# Mutating a minibinder against a peptidase A2 domain-containing protein

The target is a peptidase A2 domain-containing protein from Sorangium cellulosum.

Target sequence: MAKGTMRLDGDAQPWAVSSARYRVATEHEGTLLTVAVRCRIAGLPFESQALLDTGAAWSIIGGDLADLLQAQLGTSGQTMILLTRLGRIRGVLHDLDVVLVAERGESLTVSGSIVVAPGWIGPIVLGYRGFLERLRFALDPGCGPDDAWFFFSSAG

Starting minibinder: MRVTIRIRNYGPFVILVALRELSPDRRLFMVVVREGDSFMVFVWVVEGDSSRYASAPASEDEIREIGRELGVPEEDLEEHMRLLLDDEYFRR

In silico complex, binder last:
């Protein structure tokens, strides 16, 4: 079955064999995630949800999960100040593996650069620099919210 | 010494985190992950550059006990437990 694959027109081979449903989600604070995907952040033994956001320059993880990550990673790393719609956020840039969880095909581990910022009250954001730029991906909204698929593979 | 507790719906998971900061170099975390009708509790001990955890499935009574041992005020603990157990909150 070809479900869960994506080809460019004319290609004999799919460029993406991994896929998972994505959804519109609302978090506790009423924040709307227009493209929510499942992921696992290195250092955390459980899955989380993140917003895919090509308009975000950097990936961000905040709150108590950021506190937990910083306690494990230490304090070395590049200090970042990000100007976000929720304000000025201070964090530390860490190289972290992020697993994109697949429902079809294999889950993909991405070596990401993530700003760990305890003061960030928004969702986990998977942004462009140091994350999405390292992927080939597509969003297929399908025939309804339960049929929306995120296709992904390494960019090379 | 600081104690905090937070809960967030990360659908399909709800994650509750309680933190007790004993000193800048010594922190205790309880992380409760709800998926469906099941709970998994992780307890982290972070000291200096070292971090270790243990995990197990847990009942709501066991979660309350750990929260009290961390020093979470009873009112805050029950408020967060109510949300953790609330099927409407769990729903996206």
């Amino acid at each position: 079955m070809a479900k869960g694959t994506m080809r460019l027109d004319g290609d004999a081979q799919p460029w993406a064999v991994s896929s998972a449903r994505y959804r519109v989600a609302t978090e506790h604070e009423g924040t709307l995630l227009t493209v929510a995907v499942r992921c696992r952040i290195a250092g955390l033994p459980f899955e989380s949800q993140a917003l895919l956001d090509t308009g975000a320059a950097w990936s961000i993880i905040g709150g108590d999960l950021a506190d937990l990550l910083q306690a494990q990673l230490g304090t070395s790393g590049q200090t970042m100040i990000l100007l976000t719609r929720l304000g000025r956020i201070r964090g530390v840039l860490h190289d972290l593996d992020v697993v994109l969880v697949a429902e079809r095909g294999e889950s993909l581990t991405v070596s990401g650069s993530i700003v760990v910022a305890p003061g960030w009250i928004g969702p986990i954001v998977l942004g462009y620099r140091g994350f999405l730029e390292r992927l080939r991906f597509a969003l297929d909204p399908g025939c309804g919210p339960d049929d929306a698929w995120f296709f992904f593979s390494s960019a090379g | 010494m600081r104690v905090t507790i937070r809960i967030r719906n990360y659908g399909p998971f709800v994650i509750l985190v309680a933190l007790r900061e004993l000193s800048p170099d010594r922190r205790l975390f309880m992380v409760v992950v709800r998926e469906g009708d099941s709970f998994m509790v992780f307890v982290w001990v972070v000291e200096g550059d070292s971090s270790r955890y243990a995990s197990a499935p847990a009942s709501e009574d066991e979660i309350r006990e750990i929260g009290r041992e961390l020093g979470v005020p009873e009112e805050d603990l029950e408020e967060h437990m109510r949300l953790l157990l609330d099927d409407e909150y769990f729903r996206r």

Every structure and outcome here is predicted by a computer model, and none has been tested experimentally.

## Phe13Tyr, Val14Ile and Glu65Arg

The first design gives the binder tyrosine in place of Phe13, isoleucine in place of Val14 and arginine in place of Glu65. Predicted affinity rises.

On the binder's second strand, Tyr13 keeps phenylalanine's contact with target Glu47 and now lies against target Arg38, hydrogen bonding to it. Ile14, one carbon larger than valine, reaches the target's Phe46 and Ser48, while binder Ile15 lets go of Phe46. Helical position 65 stays off the interface.

Elsewhere, binder Arg6 gains a salt bridge to target Asp67, and binder Tyr10 a hydrogen bond to the backbone of target Asp64. The strand mutations seem the likelier contributors, and all three are carried forward.

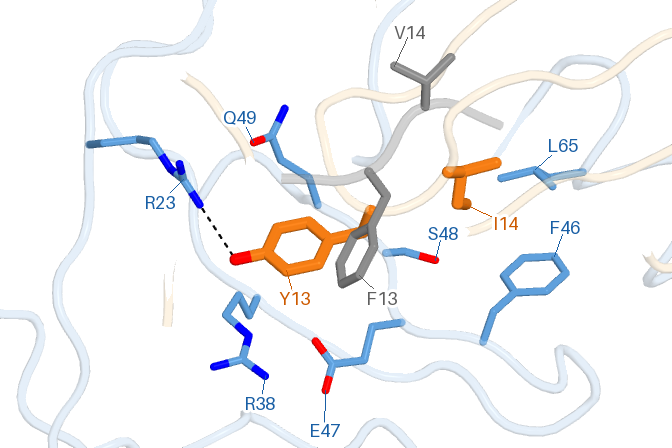
Phe13Tyr and Val14Ile near target Arg38, Phe46, Glu47 and Ser48, with old side chains gray, new ones orange and target residues blue. Only one of the repeated predictions is pictured each time, with dashes for its possible hydrogen bonds; the text counts only contacts that most of the models share.

## Arg8Asn, Leu19Phe and Phe42Glu

Next come asparagine in place of Arg8, phenylalanine in place of Leu19 and glutamate in place of Phe42. Predicted affinity falls sharply, and the binder cannot be placed reliably.

In the best design so far, Arg8 and Leu19 make little contact, whereas Phe42, on the fourth strand, covers target Pro45 and Phe46. A charge against that nonpolar patch is a plausible cause.

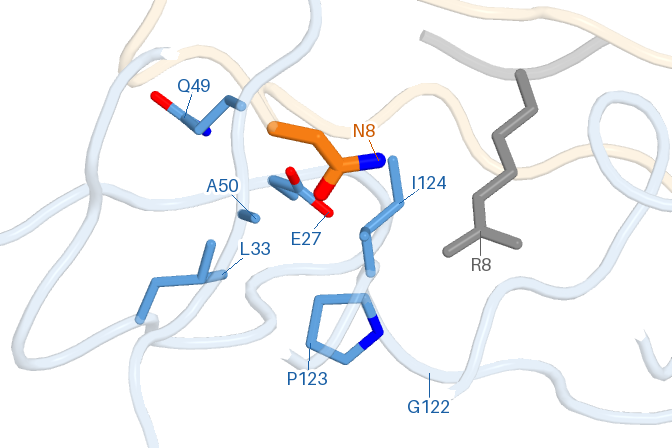
Arg8Asn, overlaid on the earlier design's pose, near target Gly122, Pro123 and Ile124.

## Pro12Asn and Ile14Asn

With asparagine in place of both Pro12 and Ile14, predicted affinity is much lower.

Loop position 12 only grazes the target either way, but polar Asn14 loses isoleucine's contacts with target Phe46 and Ser48. Lost packing and a floppier loop without proline could both contribute.

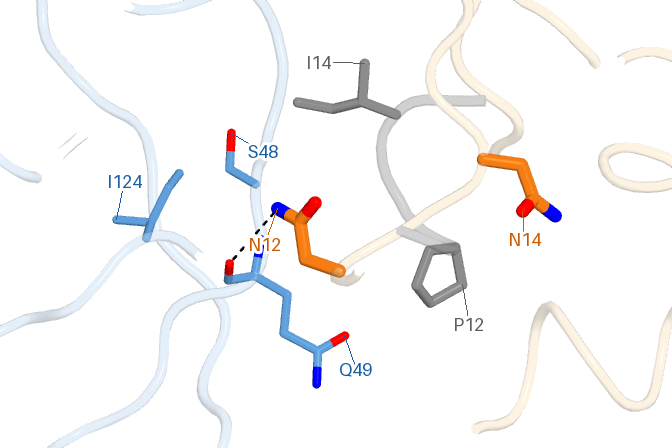
Ile14Asn and Pro12Asn near target Ser48, Gln49 and Ile124, with the old binder overlaid on the new pose.

## Asn9Gly, Leu19Ile and Phe29His

This design has glycine in place of Asn9, isoleucine in place of Leu19 and histidine in place of Phe29. Predicted affinity falls.

Positions 9 and 19 at most brush the target. Phe29, on the third strand, spans Asp64, Asp67 and Leu68 of a target helix, while the smaller, more polar histidine keeps only Leu68. That may explain the decline, along with the lost salt bridge from binder Arg6 to target Asp67.

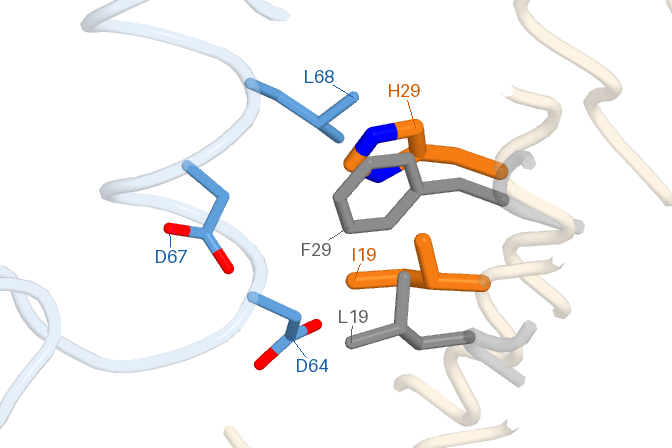
Phe29His and Leu19Ile beside target Asp64, Asp67 and Leu68.

## Tyr10Ile, Tyr53Glu and Tyr89Val

Putting isoleucine in place of Tyr10, glutamate in place of Tyr53 and valine in place of Tyr89 makes predicted affinity fall steeply. No dependable binding arrangement emerges.

Tyr10, on the first strand, had supplied its hydrogen bond and touched target Leu65. Tyr53, on the fifth, had rested on target Pro45. Either loss could matter, while Tyr89 had no lasting contact to lose.

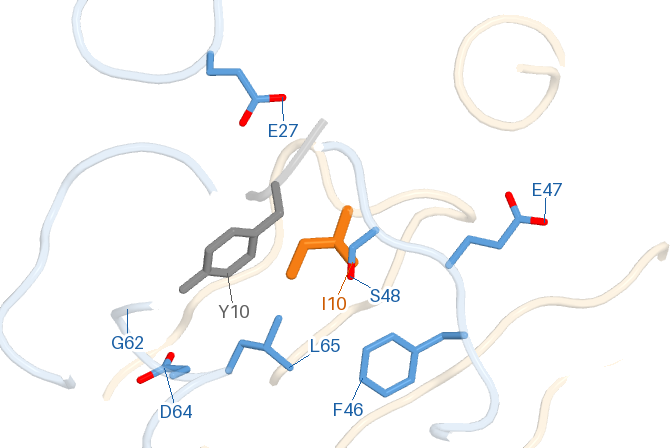
Tyr10Ile near target Phe46, Asp64 and Leu65.

## Tyr53Leu and Tyr89Phe

Here the binder takes leucine in place of Tyr53 and phenylalanine in place of Tyr89. Predicted affinity is far lower.

Leu53 still touches target Pro45, and position 89 remains off the interface, yet binder Tyr10, Tyr13 and Ile14 each lose a contact. Aromatic rings stack well against proline, so a branched side chain may be a poor substitute.

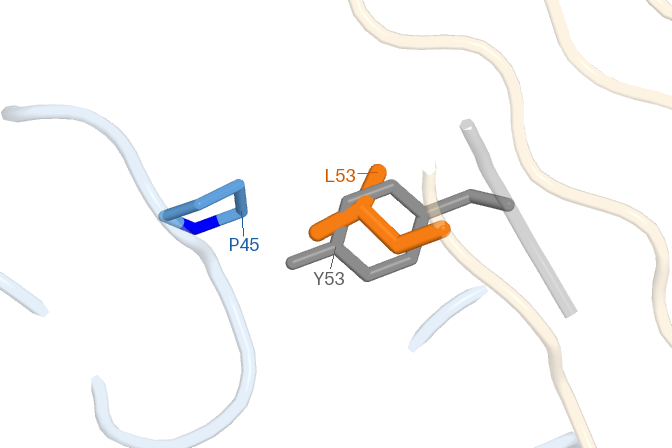
Tyr53Leu beside target Pro45.

## Tyr53Thr, Glu88Asn and Tyr89His

The mutations are threonine in place of Tyr53, asparagine in place of Glu88 and histidine in place of Tyr89. Predicted affinity falls a long way.

Short Thr53 does not reach target Pro45, and binder Ile14 also loses its packing. The two helix positions make no stable contact, which points toward position 53, although Tyr89 has again changed alongside it.

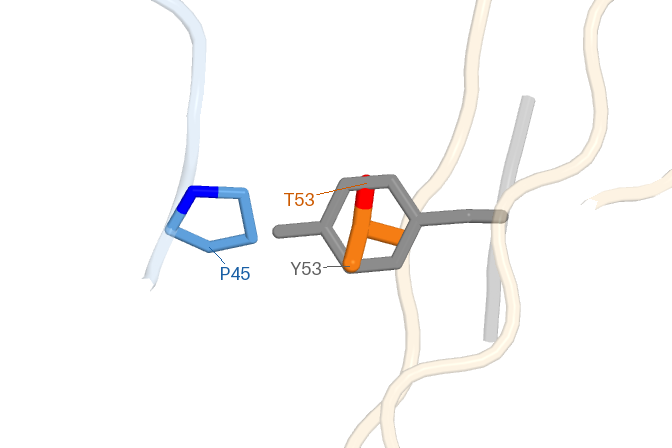
Tyr53Thr with target Pro45.

## Phe29Leu and Tyr53Phe

With leucine in place of Phe29 and phenylalanine in place of Tyr53, predicted affinity is much lower, and the binder's placement becomes uncertain.

Both swaps look mild, but one removes the ring lying along the target helix and the other removes a hydroxyl from the ring on target Pro45. Hydrophobicity alone appears insufficient, though the two effects cannot be separated.

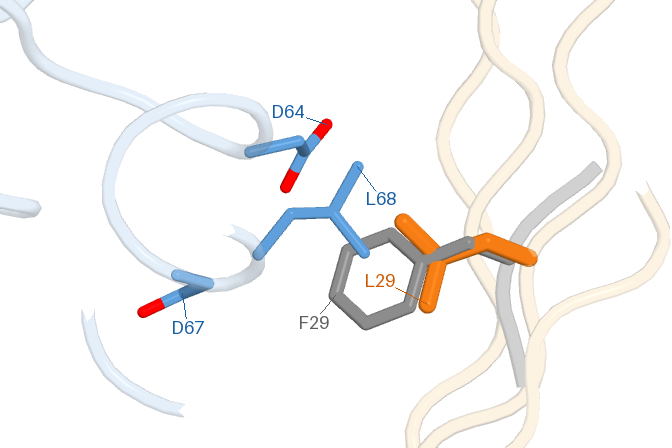
Phe29Leu, overlaid on the earlier design's pose, beside target Asp64, Asp67 and Leu68.

## Arg6Asn, Arg27Lys and Phe29Val

This design carries asparagine in place of Arg6, lysine in place of Arg27 and valine in place of Phe29. Predicted affinity is lower.

All three loosen contact with the target's acidic Asp64 and Asp67. Asn6 trades salt bridges to both for a hydrogen bond to Asp64. Lys27 only skims Asp67, where arginine had formed a salt bridge, and Val29 reaches just target Leu68.

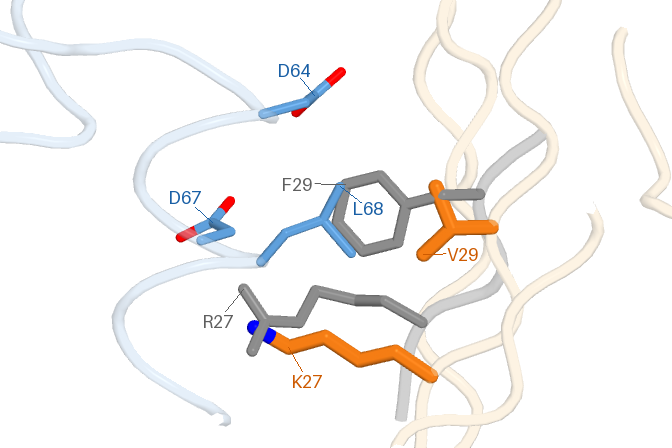
Phe29Val and Arg27Lys facing target Asp64, Asp67 and Leu68.

## Ile7Val and Trp44Phe

Now the binder has valine in place of Ile7 and phenylalanine in place of Trp44. Predicted affinity is higher, and both mutations join the best design so far.

Position 7 has no lasting target contact. On the fourth strand, Phe44 meets target Pro45, Phe46 and Leu68, just as tryptophan did. The smaller ring may fit more comfortably, but the contacts do not explain the gain.

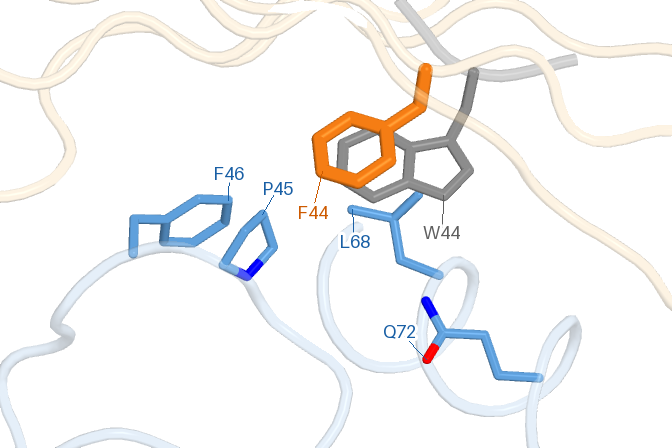
Trp44Phe among target Pro45, Phe46, Leu68 and Gln72.

## Val17Ala, Leu19Lys and Phe44Met

Alanine goes in place of Val17, lysine in place of Leu19 and methionine in place of Phe44. Predicted affinity falls sharply.

Ala17 still touches target Asp64, and Lys19 gains a salt bridge to target Asp67. However, the binder shifts, and its Met44 and Ile14 both lose target Phe46. The new charge pair apparently cannot offset the disturbed packing.

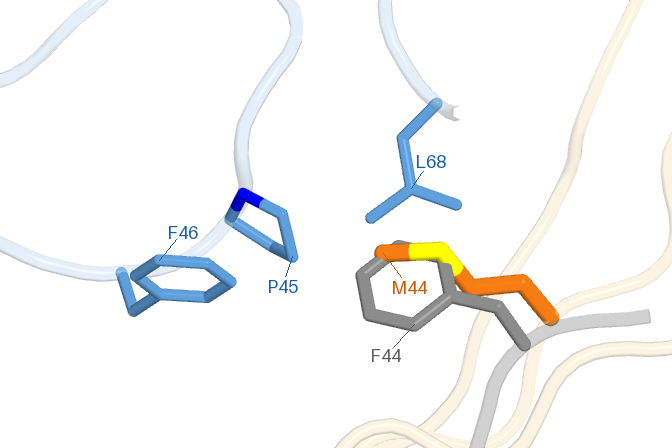
Phe44Met near target Pro45, Phe46 and Leu68.

## Gly11Pro, Pro12Ser and Ser51Tyr

With proline in place of Gly11, serine in place of Pro12 and tyrosine in place of Ser51, predicted affinity is far lower.

Ser12 loses proline's contacts with target Arg23 and Gln49, while Tyr51 leans on target Gln72 where serine had hydrogen bonded. The binder moves, and its Tyr10 loses its hold on target Asp64 and Leu65. Replacing flexible glycine with rigid proline may reshape the loop next to Tyr10.

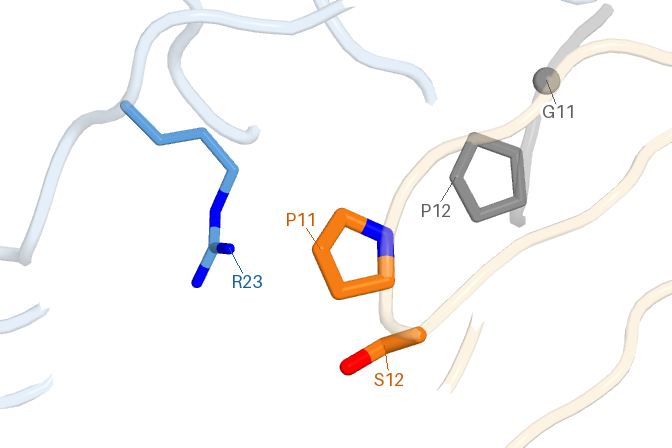
Pro12Ser and Gly11Pro near target Arg23, with the old binder overlaid on the new pose.

## Phe29Glu, Val31Leu and Tyr53Arg

Next are glutamate in place of Phe29, leucine in place of Val31 and arginine in place of Tyr53. Predicted affinity falls steeply, leaving no trustworthy model of the complex.

Glu29 would put a negative charge beside target Asp64 and Asp67, Leu31 might crowd target Phe46, and Arg53 removes the ring from target Pro45. Any of these could be responsible.

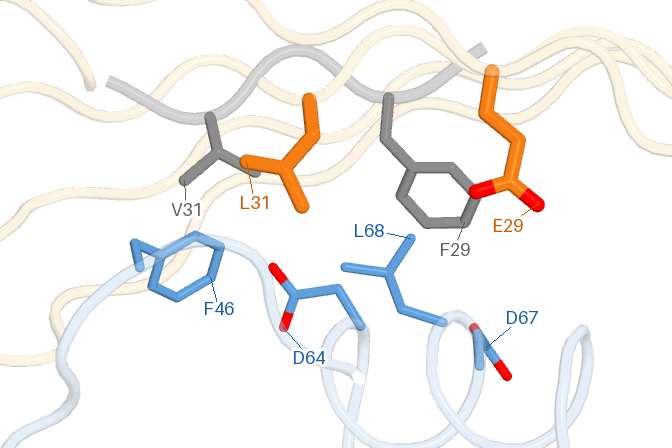
Phe29Glu and Val31Leu with target Phe46, Asp64, Asp67 and Leu68.

## Val46Ile, Ser55Ala and Phe90Arg

This design has isoleucine in place of Val46, alanine in place of Ser55 and arginine in place of Phe90. Predicted affinity rises, and all three are kept.

Only position 46, on the fourth strand, contacts the target, meeting its Ala71 before and after. The binder shifts, bringing its Tyr10 against target Ile124 and letting its Tyr13 hydrogen bond to target Glu47. In exchange, Arg6 loses its salt bridge to target Asp67, and Tyr10 its backbone hydrogen bond. The larger isoleucine may prompt this resettling, but it is not tested alone.

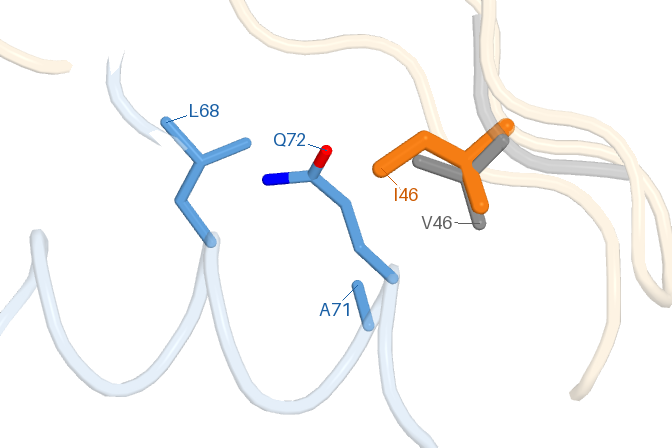
Val46Ile near target Leu68, Ala71 and Gln72, with the old binder overlaid on the new pose.

## Phe29Trp and Val33Leu

Given tryptophan in place of Phe29 and leucine in place of Val33, the binder's predicted affinity is much lower.

Leu33 keeps valine's contact with target Phe46. Phe29 had covered target Asp67, Leu68 and Ala71, but tryptophan retains only Asp67, and binder Arg8 and Tyr13 lose hydrogen bonds. Extra bulk at either position may prevent a close fit.

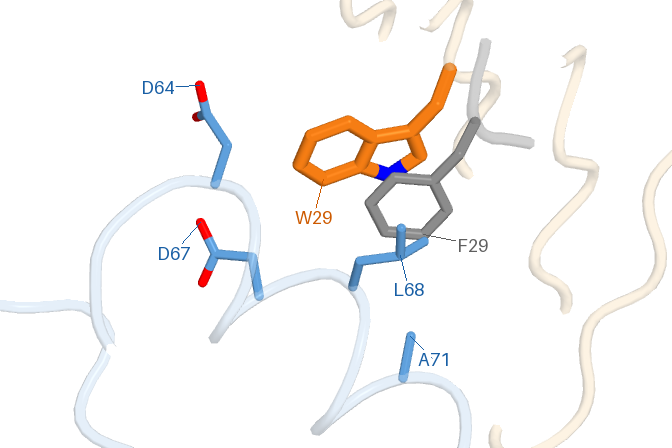
Phe29Trp beside target Asp64, Asp67, Leu68 and Ala71.

## What this target wants from a binder

The best design overall combines Val7, Tyr13, Ile14, Phe44, Ile46, Ala55, Arg65 and Arg90. Its predicted affinity is far higher than the starting design's, and its interface is modelled with confidence.

Final sequence: MRVTIRVRNYGPYIILVALRELSPDRRLFMVVVREGDSFMVFVFVIEGDSSRYAAAPASEDEIRRIGRELGVPEEDLEEHMRLLLDDEYRRR

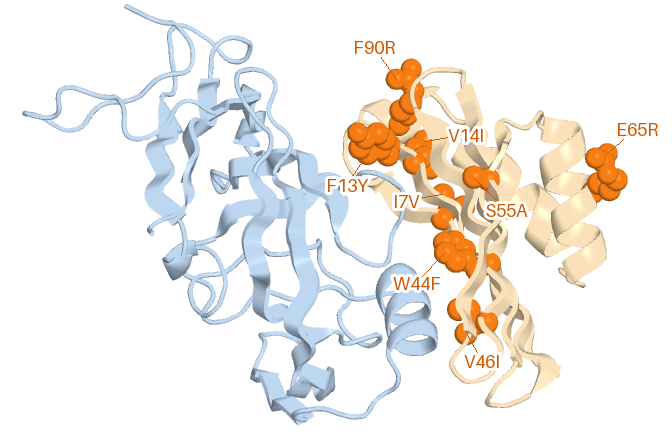
The final complex, with the target pale blue, the binder pale orange and side chains that differ from the start as orange spheres.

The predictions favor a nonpolar sheet face over the target's Pro45, Phe46, Leu68 and Ala71. On the binder, that means phenylalanines at 29, 42 and 44, tyrosine at 53, valines at 31 and 33, and isoleucines at 15 and 46.

Around this core, they favor side chains that mix packing with polar contacts. Binder Tyr10 lies on target Leu65 and Ile124, and binder Arg6 and Val17 meet target Asp64. The binder's Tyr13, Arg8 and Ser51 hydrogen bond to the target's Glu47, Ile121 backbone and Gln72, respectively.

Because the mutations come in groups, individual preferences remain inferences. Still, every design that replaces Phe29 or Tyr53 has lower predicted affinity. The predictions favor keeping those rings and the Gly11–Pro12 loop, and avoiding charges on the nonpolar face or extra bulk along the third strand.